# Shaping a nanobody against PTS sugar transporter subunit IIA

A lone histidine sits in a loop at this site on the target, PTS sugar transporter subunit IIA from Eubacteriaceae, among both hydrophobic and charged residues. Every structure and change in binding described here comes from computation, not measurement.

Target sequence: MDEKIEEVFHDVLLLSDIKTKEEVIKKMSDYLLDKGYITDEYYLATIERETIFPTGLPTKPIGTAIPHSEAENVVKPAVILAVLNNTVKFSDMSNRENEIDVGIVFLMALKGENNQINYLRNIADFCKEEENVLKIYNSKCKKEAMVIFSEEILMQST

Starting nanobody: QVQLVESGGGLVQAGGSLRLSCAASGYISSSTNMGWFRQAPGKEREGVAAMLPVFGIALYADSVKGRFTISRDKGKNTVYLQMDSLKPEDTATYYCAASNSLDIRARPDQWGQGTQVTVSS

Modelled complex:
């Protein structure tokens, strides 16, 4: 039926008073689970992976993270963004002993045929600039954050 | 087709150093992750080091952190693994790999044929 367009679900969550990386990943995972994008096993697999291969990135002025799980835990592809009103600690991707204050989290639920490296490149290119990180972190509502996500990170409009 | 060819393996005394090279014959995207894995006899293949050009960072297994350094040349055709302060437990066949995913432990798209590193006490 839809041979023309393979669609990855995108959405933004504005989250308040998150205490831990486990809590932010849980809330994002529950959101996708409720919508049928991931399996029951996705959350725990993502947490285990984050422990072994942390995804914290020391972007400025606020850190970012890109937690994800194996493709076998993904039913339908989705990439969602959480913007926190505070920060939580993630371990630095390149040095597990360092902790990063993260306020921006991308949960990547992608299957083997999805181009993960393209998403990573887009996120990295956007987050290189402090002005961009500030713009999305300071979003006032879901609509504002979604426009930034869609147009400036996903490159999907115009 | 792209081929990955490792070199630089050999026998070395504990505490010594080796430098592994992995040459790619053909095109490898500047965004493609490249890395080193190893497999000791009777053990599963494990990730050792990876170069993630998109983020401009290197990743290391905890067991080699501070001792091993991954690097890549400007042409992006060759990746290196500098191995210092080698221990007998580093003895393994070392494989170069390329992947379009962030998952160091996932099955990469391409593998080299491997080079043997043996560290004697």
């Amino acid at each position: 039926m839809d041979e023309k367009i393979e669609e990855v679900f995108h959405d933004v969550l504005l989250l308040s008073d998150i205490k831990t990386k486990e809590e932010v990943i849980k809330k994002m995972s529950d959101y996708l689970l409720d919508k049928g994008y991931i399996t029951d096993e996705y959350y725990l697999a993502t947490i285990e992976r984050e422990t072994i291969f942390p995804t914290g990135l020391p972007t400025k002025p606020i850190g970012t993270a890109i937690p994800h799980s194996e493709a076998e835990n993904v039913v339908k592809p989705a990439v969602i963004l959480a913007v926190l009103n505070n920060t939580v600690k993630f371990s630095d991707m390149s040095n597990r002993e360092n902790e990063i204050d993260v306020g921006i989290v991308f949960l990547m639920a992608l299957k083997g045929e999805n181009n993960q490296i393209n998403y990573l490149r887009n996120i990295a290119d956007f987050c290189k600039e402090e002005e961009n990180v500030l713009k999305i972190y300071n979003s006032k509502c879901k609509k504002e954050a979604m426009v930034i996500f869609s147009e400036e990170i996903l490159m999907q409009s115009t | 087709q792209v081929q990955l060819v490792e070199s630089g393996g050999g026998l070395v005394q504990a505490g010594g150093s080796l430098r592994l090279s992995c040459a790619a014959s053909g095109y490898i995207s500047s965004s493609t992750n490249m890395g080193w894995f190893r497999q000791a006899p009777g053990k599963e293949r494990e990730g050792v080091a990876a170069m993630l050009p998109v983020f401009g960072i290197a990743l290391y297994a905890d067991s080699v952190k501070g001792r091993f350094t991954i690097s890549r040349d400007k042409g992006k055709n060759t990746v290196y693994l500098q191995m210092d302060s080698l221990k007998p437990e580093d003895t393994a066949t070392y494989y170069c790999a390329a992947s379009n995913s962030l998952d160091i432990r996932a099955r990469p798209d391409q593998w080299g044929q491997g080079t043997q590193v043996t560290v004697s006490s």

Numbering runs sequentially along each chain and follows no antibody scheme. All mutations are in the binder, and each variant is built on and compared with the working design, the best so far.

## 1. I104->R

What does I104->R do in CDR3?

Result: Predicted binding is much weaker. I104 has no stable contact with the target, yet with arginine the nanobody cannot be placed reliably. No lost contact explains this, though a long, positive side chain may be unwelcome near target R49.

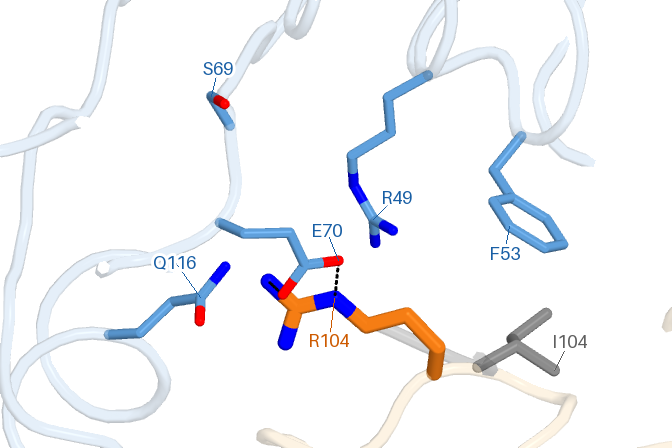
I104->R near target R49, F53 and E70, with the old side chain gray, the new one orange and target residues blue. Dashes in these pictures mark polar contacts in a single prediction; some don't hold up in repeat predictions, and the text doesn't count them.

## 2. V54->Y + F55->M

How does CDR2 respond to V54->Y + F55->M?

Result: The modelled interaction gets far weaker. Position 54 keeps target R121 but trades L120 for I117. At position 55, methionine retains target L57 and L120 but misses I66 and A124, suggesting that it fills this hydrophobic patch less well. Either mutation could be responsible.

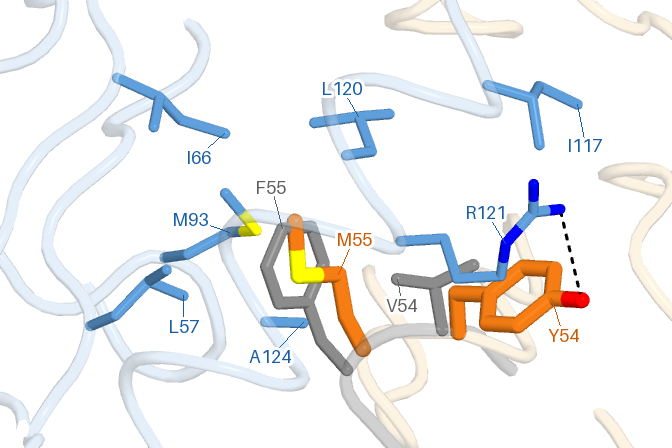
V54->Y + F55->M among target L57, I66, I117, L120, R121 and A124.

## 3. S31->A + L59->Y + I104->V

What follows from S31->A + L59->Y + I104->V, one mutation in each CDR?

Result: Predicted binding weakens. L59 rests against target M93 and S94, whereas tyrosine only grazes M93. Contacts at binder positions 31 and 104 hardly change, so the bulky ring is a plausible but unproven cause.

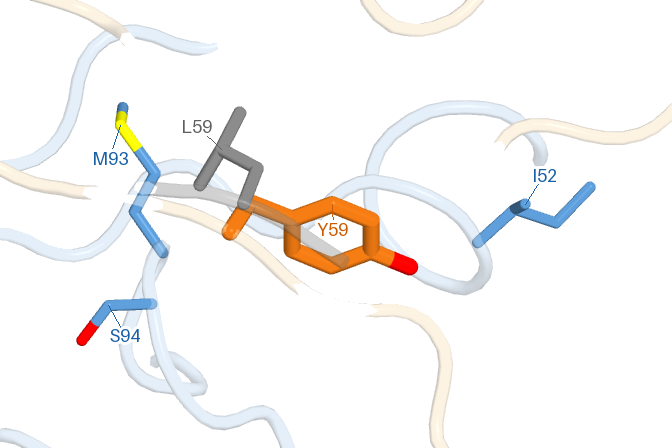
L59->Y beside target I52, M93 and S94.

## 4. S101->T

What does an added methyl group, S101->T, do in CDR3?

Result: Predicted binding is stronger, and this becomes the working design. Serine only brushes target Q116, while threonine packs against both E113 and Q116. The methyl probably fills a small gap without sacrificing the hydroxyl.

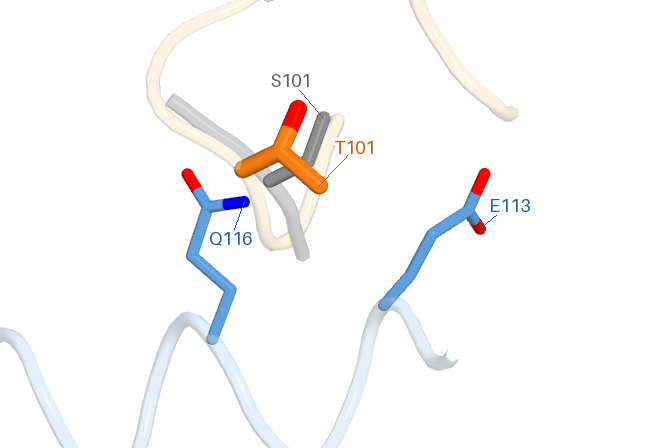
S101->T beside target E113 and Q116.

## 5. D103->I

What happens when D103->I replaces a CDR3 acid with a hydrophobic residue?

Result: The modelled interaction weakens sharply. D103 lies against target R49, forms a salt bridge with it and hydrogen-bonds to target H68. Isoleucine's side chain can make neither polar interaction, which may be why no dependable binding arrangement emerges.

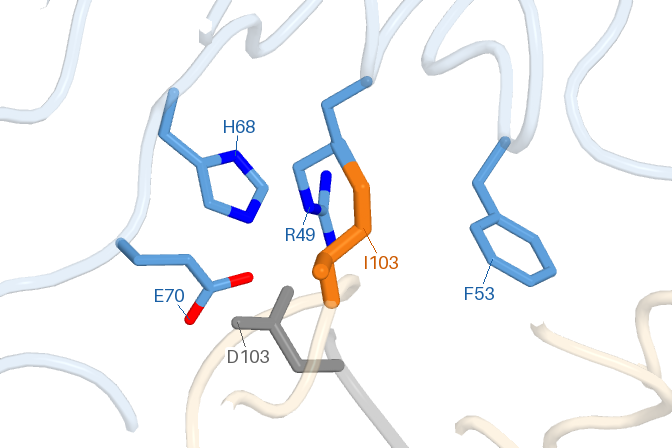
D103->I among target R49, F53, H68 and E70.

## 6. F55->I

How does a branched side chain compare with a CDR2 ring in F55->I?

Result: It gives weaker predicted binding. Isoleucine keeps target L120 and picks up M93, but loses L57, I66 and A124. In CDR3, binder T101 and L102 also lose or exchange partners. The broad ring seems to span this patch better.

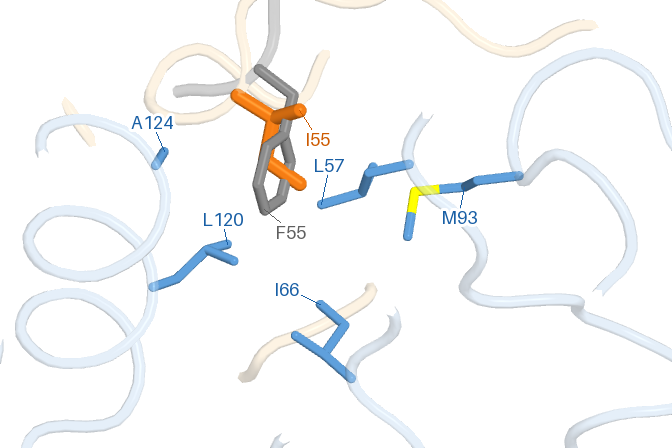
F55->I among target L57, I66, M93, L120 and A124.

## 7. R107->L

What comes of removing a CDR3 charge with R107->L?

Result: Predicted binding is weaker. R107 leans on target E70 and forms a salt bridge with E72, while leucine finds no lasting partner. This acidic part of the target appears to prefer a long, positive side chain.

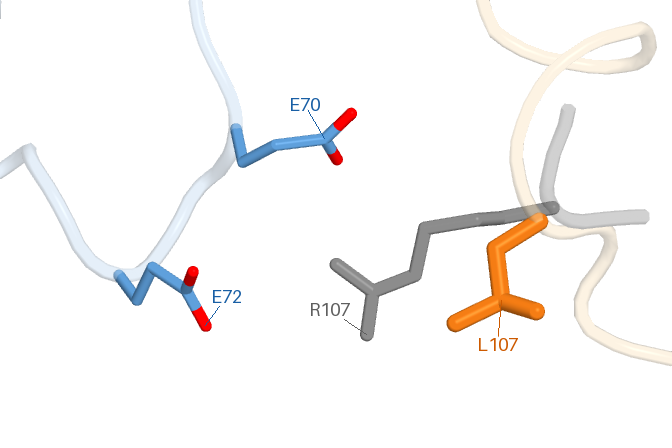
R107->L beside target E70 and E72.

## 8. S31->D + T101->S + L102->I

How do S31->D + T101->S + L102->I add up across CDR1 and CDR3?

Result: Predicted binding is about the same, and the working design stays. Position 31 turns its hydrogen bond with target R121 into a salt bridge, while position 101 gives up its packing against target E113 and Q116. Binder I102 still meets target H68 and L120, but swaps packing on M93 for M108 and Q116. Gains and losses may cancel.

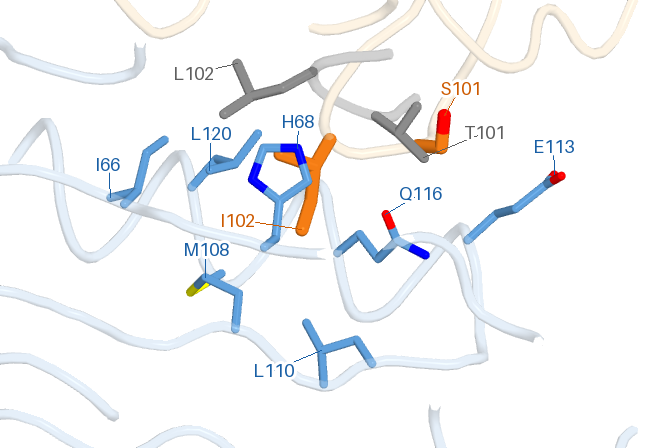
T101->S + L102->I near target H68, M108, E113, Q116 and L120.

## 9. L52->W + D103->K + D109->V

What is the effect of L52->W + D103->K + D109->V in CDR2 and CDR3?

Result: The modelled interaction is far weaker, and the binder's placement becomes uncertain. Lysine puts a positive charge where D103 pairs with target R49, so repulsion is a likely contributor. The changes near target M93 and E113, at binder positions 52 and 109 respectively, cannot be judged separately.

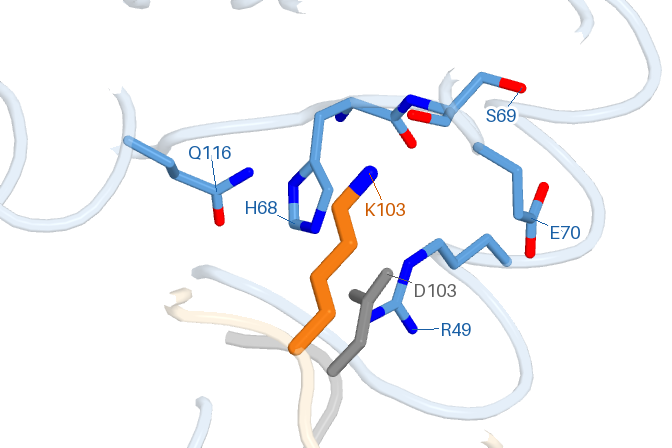
D103->K, overlaid on the working design's pose, near target R49, H68 and E70.

## 10. L52->F + N100->S + R107->E

Where does L52->F + N100->S + R107->E take the same two loops?

Result: Predicted binding gets weaker. Position 100 loses hydrogen bonds to target N114 and the I117 backbone, and position 52 loses its faint contact with target M93. Binder E107 forms a salt bridge with target R49 in place of arginine's with E72. The new pairing apparently does not cover the combined losses.

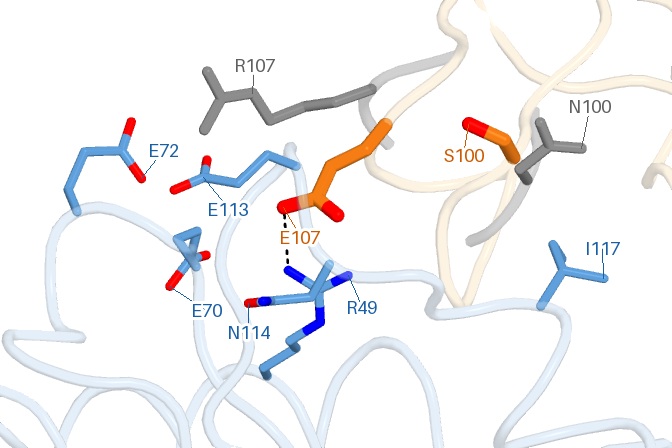
N100->S + R107->E with target R49, E70, E72, N114 and I117.

## 11. L52->K + D109->Y

What happens when L52->K + D109->Y adds a charge to CDR2 and removes one from CDR3?

Result: Much weaker predicted binding follows, with no trustworthy model of the complex. In the working design, L52 skims target M93 and D109 sits near the similarly charged target E113. Any relief of repulsion may be outweighed by lysine's charge beside a methionine, or by tyrosine's bulk.

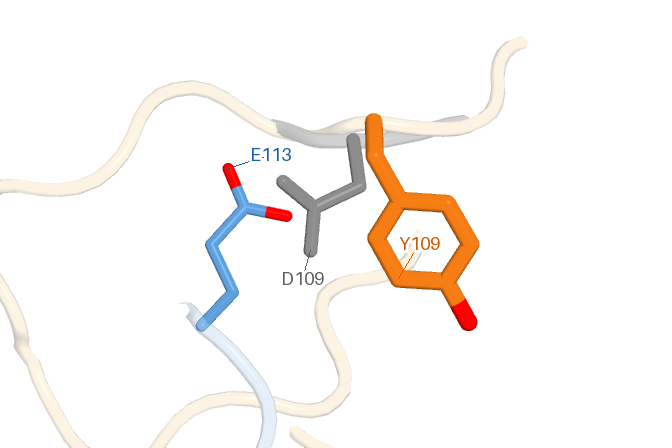
D109->Y, overlaid on the working design's pose, beside target E113.

## 12. L52->I + L59->V

How do the conservative CDR2 mutations L52->I + L59->V fare?

Result: The modelled interaction gets stronger, and both join the working design. Their own contacts persist: I52 brushes target M93, and V59 sits against M93 and S94. Binder F55 gains packing on target M93, although CDR3 loses some contacts. The beta-branched side chains may help CDR2 settle, but neither earns the credit alone.

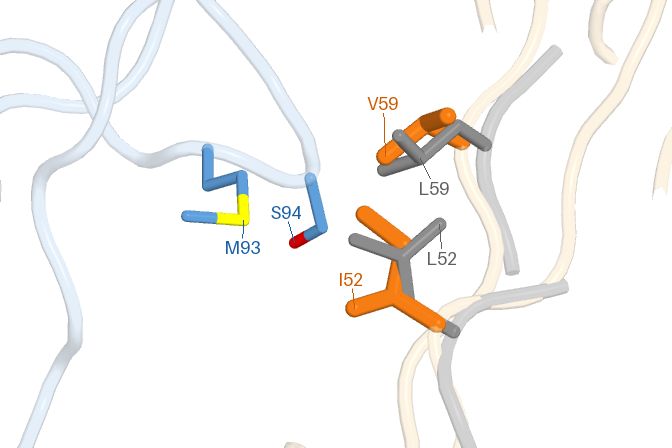
L52->I + L59->V beside target M93 and S94.

## 13. I57->Y + V59->S + T101->Y

What does resizing side chains in CDR2 and CDR3 with I57->Y + V59->S + T101->Y do?

Result: Predicted binding is far weaker. Binder I57 and V59 cover target M93 and S94, and T101 meets target Q116, but the variant has no reliable fit. The tyrosines may crowd the interface while serine removes hydrophobic surface.

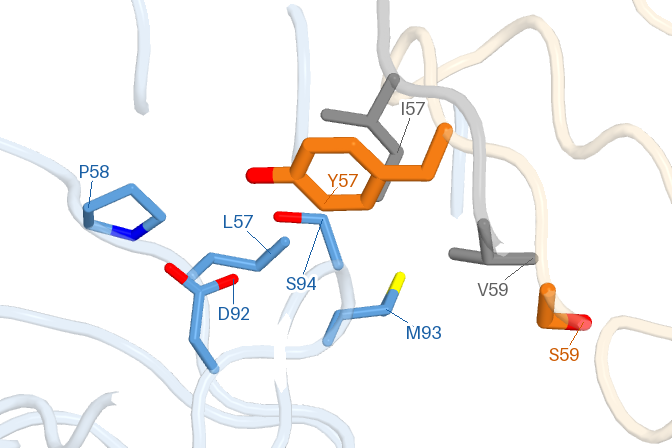
I57->Y + V59->S near target L57, M93 and S94.

## 14. A58->M

What does a longer CDR2 side chain, A58->M, bring?

Result: The modelled interaction is essentially unchanged, so A58 stays. Both residues make only glancing contact with target S94, suggesting that the extra length points away from the interface.

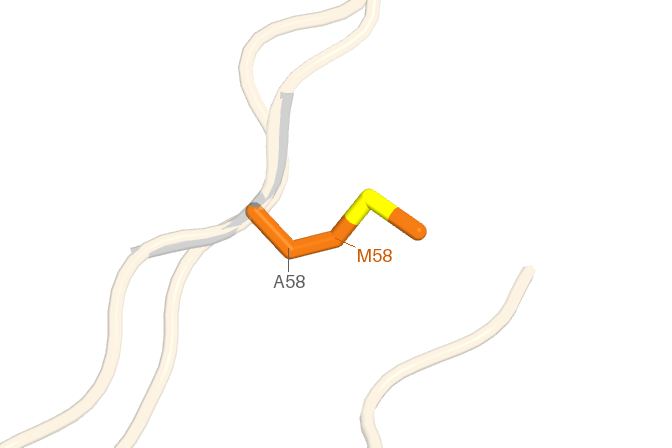
A58->M, with no target residue close enough to be drawn.

## 15. N33->L + D103->E + R105->M

How does N33->L + D103->E + R105->M play out in CDR1 and CDR3?

Result: Predicted binding strengthens, and the working design takes all three. L33 lightly touches target I117, where asparagine has no steady partner. E103 keeps the salt bridge to target R49 despite lying near the negative E70, and M105 rests on target F53 as arginine does. Methionine may suit that ring better, but these small contact changes do not establish a cause.

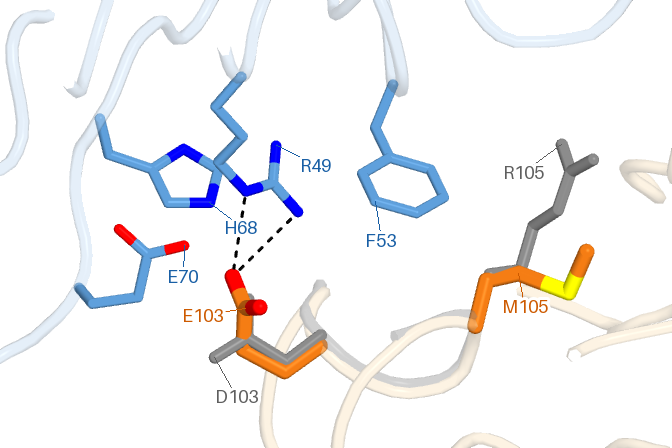
D103->E + R105->M among target R49, F53, H68 and E70.

## 16. T101->Y

What does T101->Y do on its own in CDR3?

Result: The modelled interaction gets weaker. Tyrosine keeps target Q116 and adds a hydrogen bond to the G112 backbone. However, binder L102 loses its backbone hydrogen bond to target R49, and binder V59 its packing on target M93. Accommodating the ring probably shifts the nanobody.

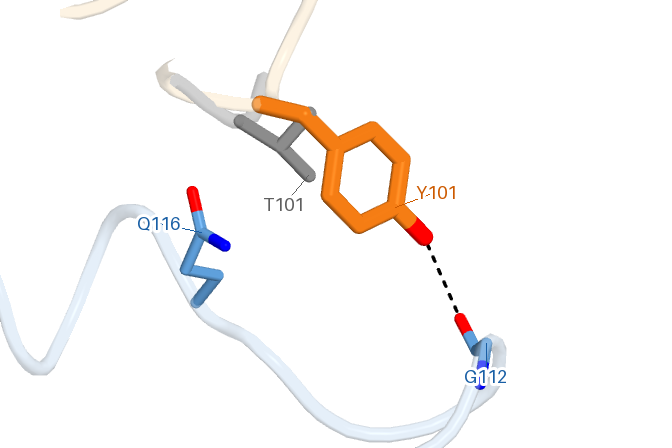
T101->Y beside target G112 and Q116.

## 17. S31->M

How does CDR1 respond to S31->M?

Result: Predicted binding becomes much weaker. S31 tucks against target I117 and hydrogen-bonds to R121, whereas methionine leaves the complex without a convincing arrangement. A longer side chain lacking the hydroxyl may fit poorly against this helix.

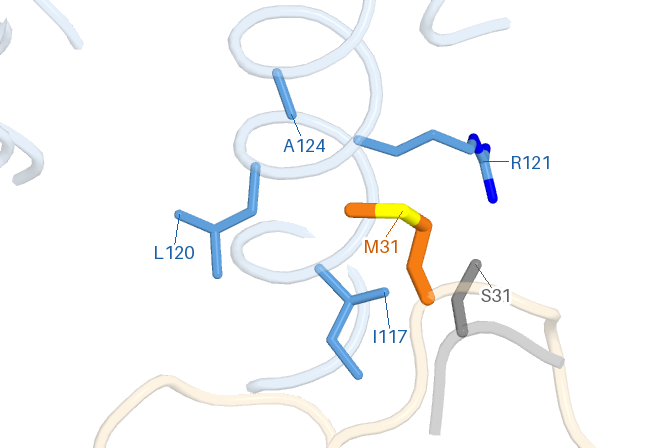
S31->M near target I117, L120, R121 and A124.

## 18. T101->Q

What about exchanging one polar CDR3 residue for another, T101->Q?

Result: The modelled interaction is much weaker. Glutamine still packs against target Q116. Binder S31 loses its packing on target I117, while binder E103 gains some on target R49. These modest shifts do not explain so large a drop.

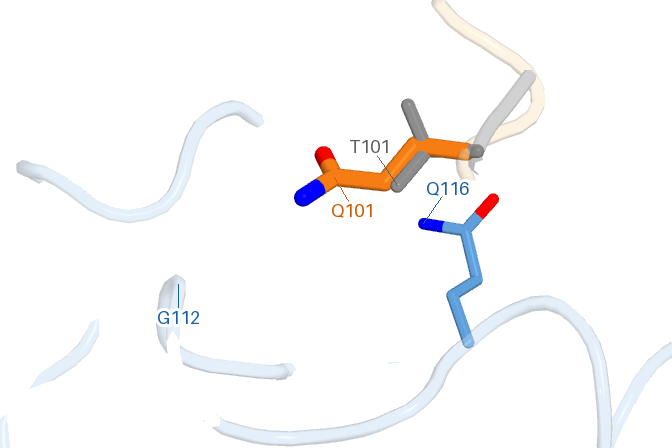
T101->Q beside target G112 and Q116.

## The final design and what the target wants

The best design overall is variant 15, carrying N33->L + L52->I + L59->V + S101->T + D103->E + R105->M. Its predicted binding is much stronger than the starting nanobody's, and its interface is modelled with confidence.

Final sequence: QVQLVESGGGLVQAGGSLRLSCAASGYISSSTLMGWFRQAPGKEREGVAAMIPVFGIAVYADSVKGRFTISRDKGKNTVYLQMDSLKPEDTATYYCAASNTLEIMARPDQWGQGTQVTVSS

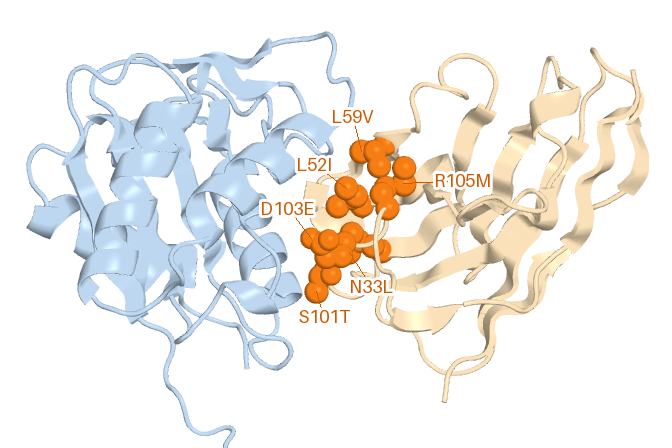
The final complex, with the target pale blue, the binder pale orange and side chains that differ from the start as orange spheres.

The predictions favor a hydrophobic CDR2. Binder F55 spreads its ring across target L57, I66, M93, L120 and A124, with binder V54 alongside on target L120 and R121. Beta-branched residues at binder positions 52, 57 and 59 gather around target M93.

In CDR3, they favor complementary charges: an acid at 103 for target R49 and arginine at 107 for target E72. Compact threonine is the best residue tried at 101, against target Q116. Binder L102 supplies hydrophobic packing on target H68 and L120, as M105 and A106 do on target F53. Elsewhere, a small polar residue at binder position 31 suits target R121, and framework D62 pairs with target R96.

The predictions argue against removing the ring at 55, neutralizing or reversing the charges at 103 and 107, and placing long side chains at 31 or 101 or arginine at 104. Aromatic residues at 52, 54, 57 and 59, and lysine at 52, also look unfavorable, though each appears only alongside other mutations.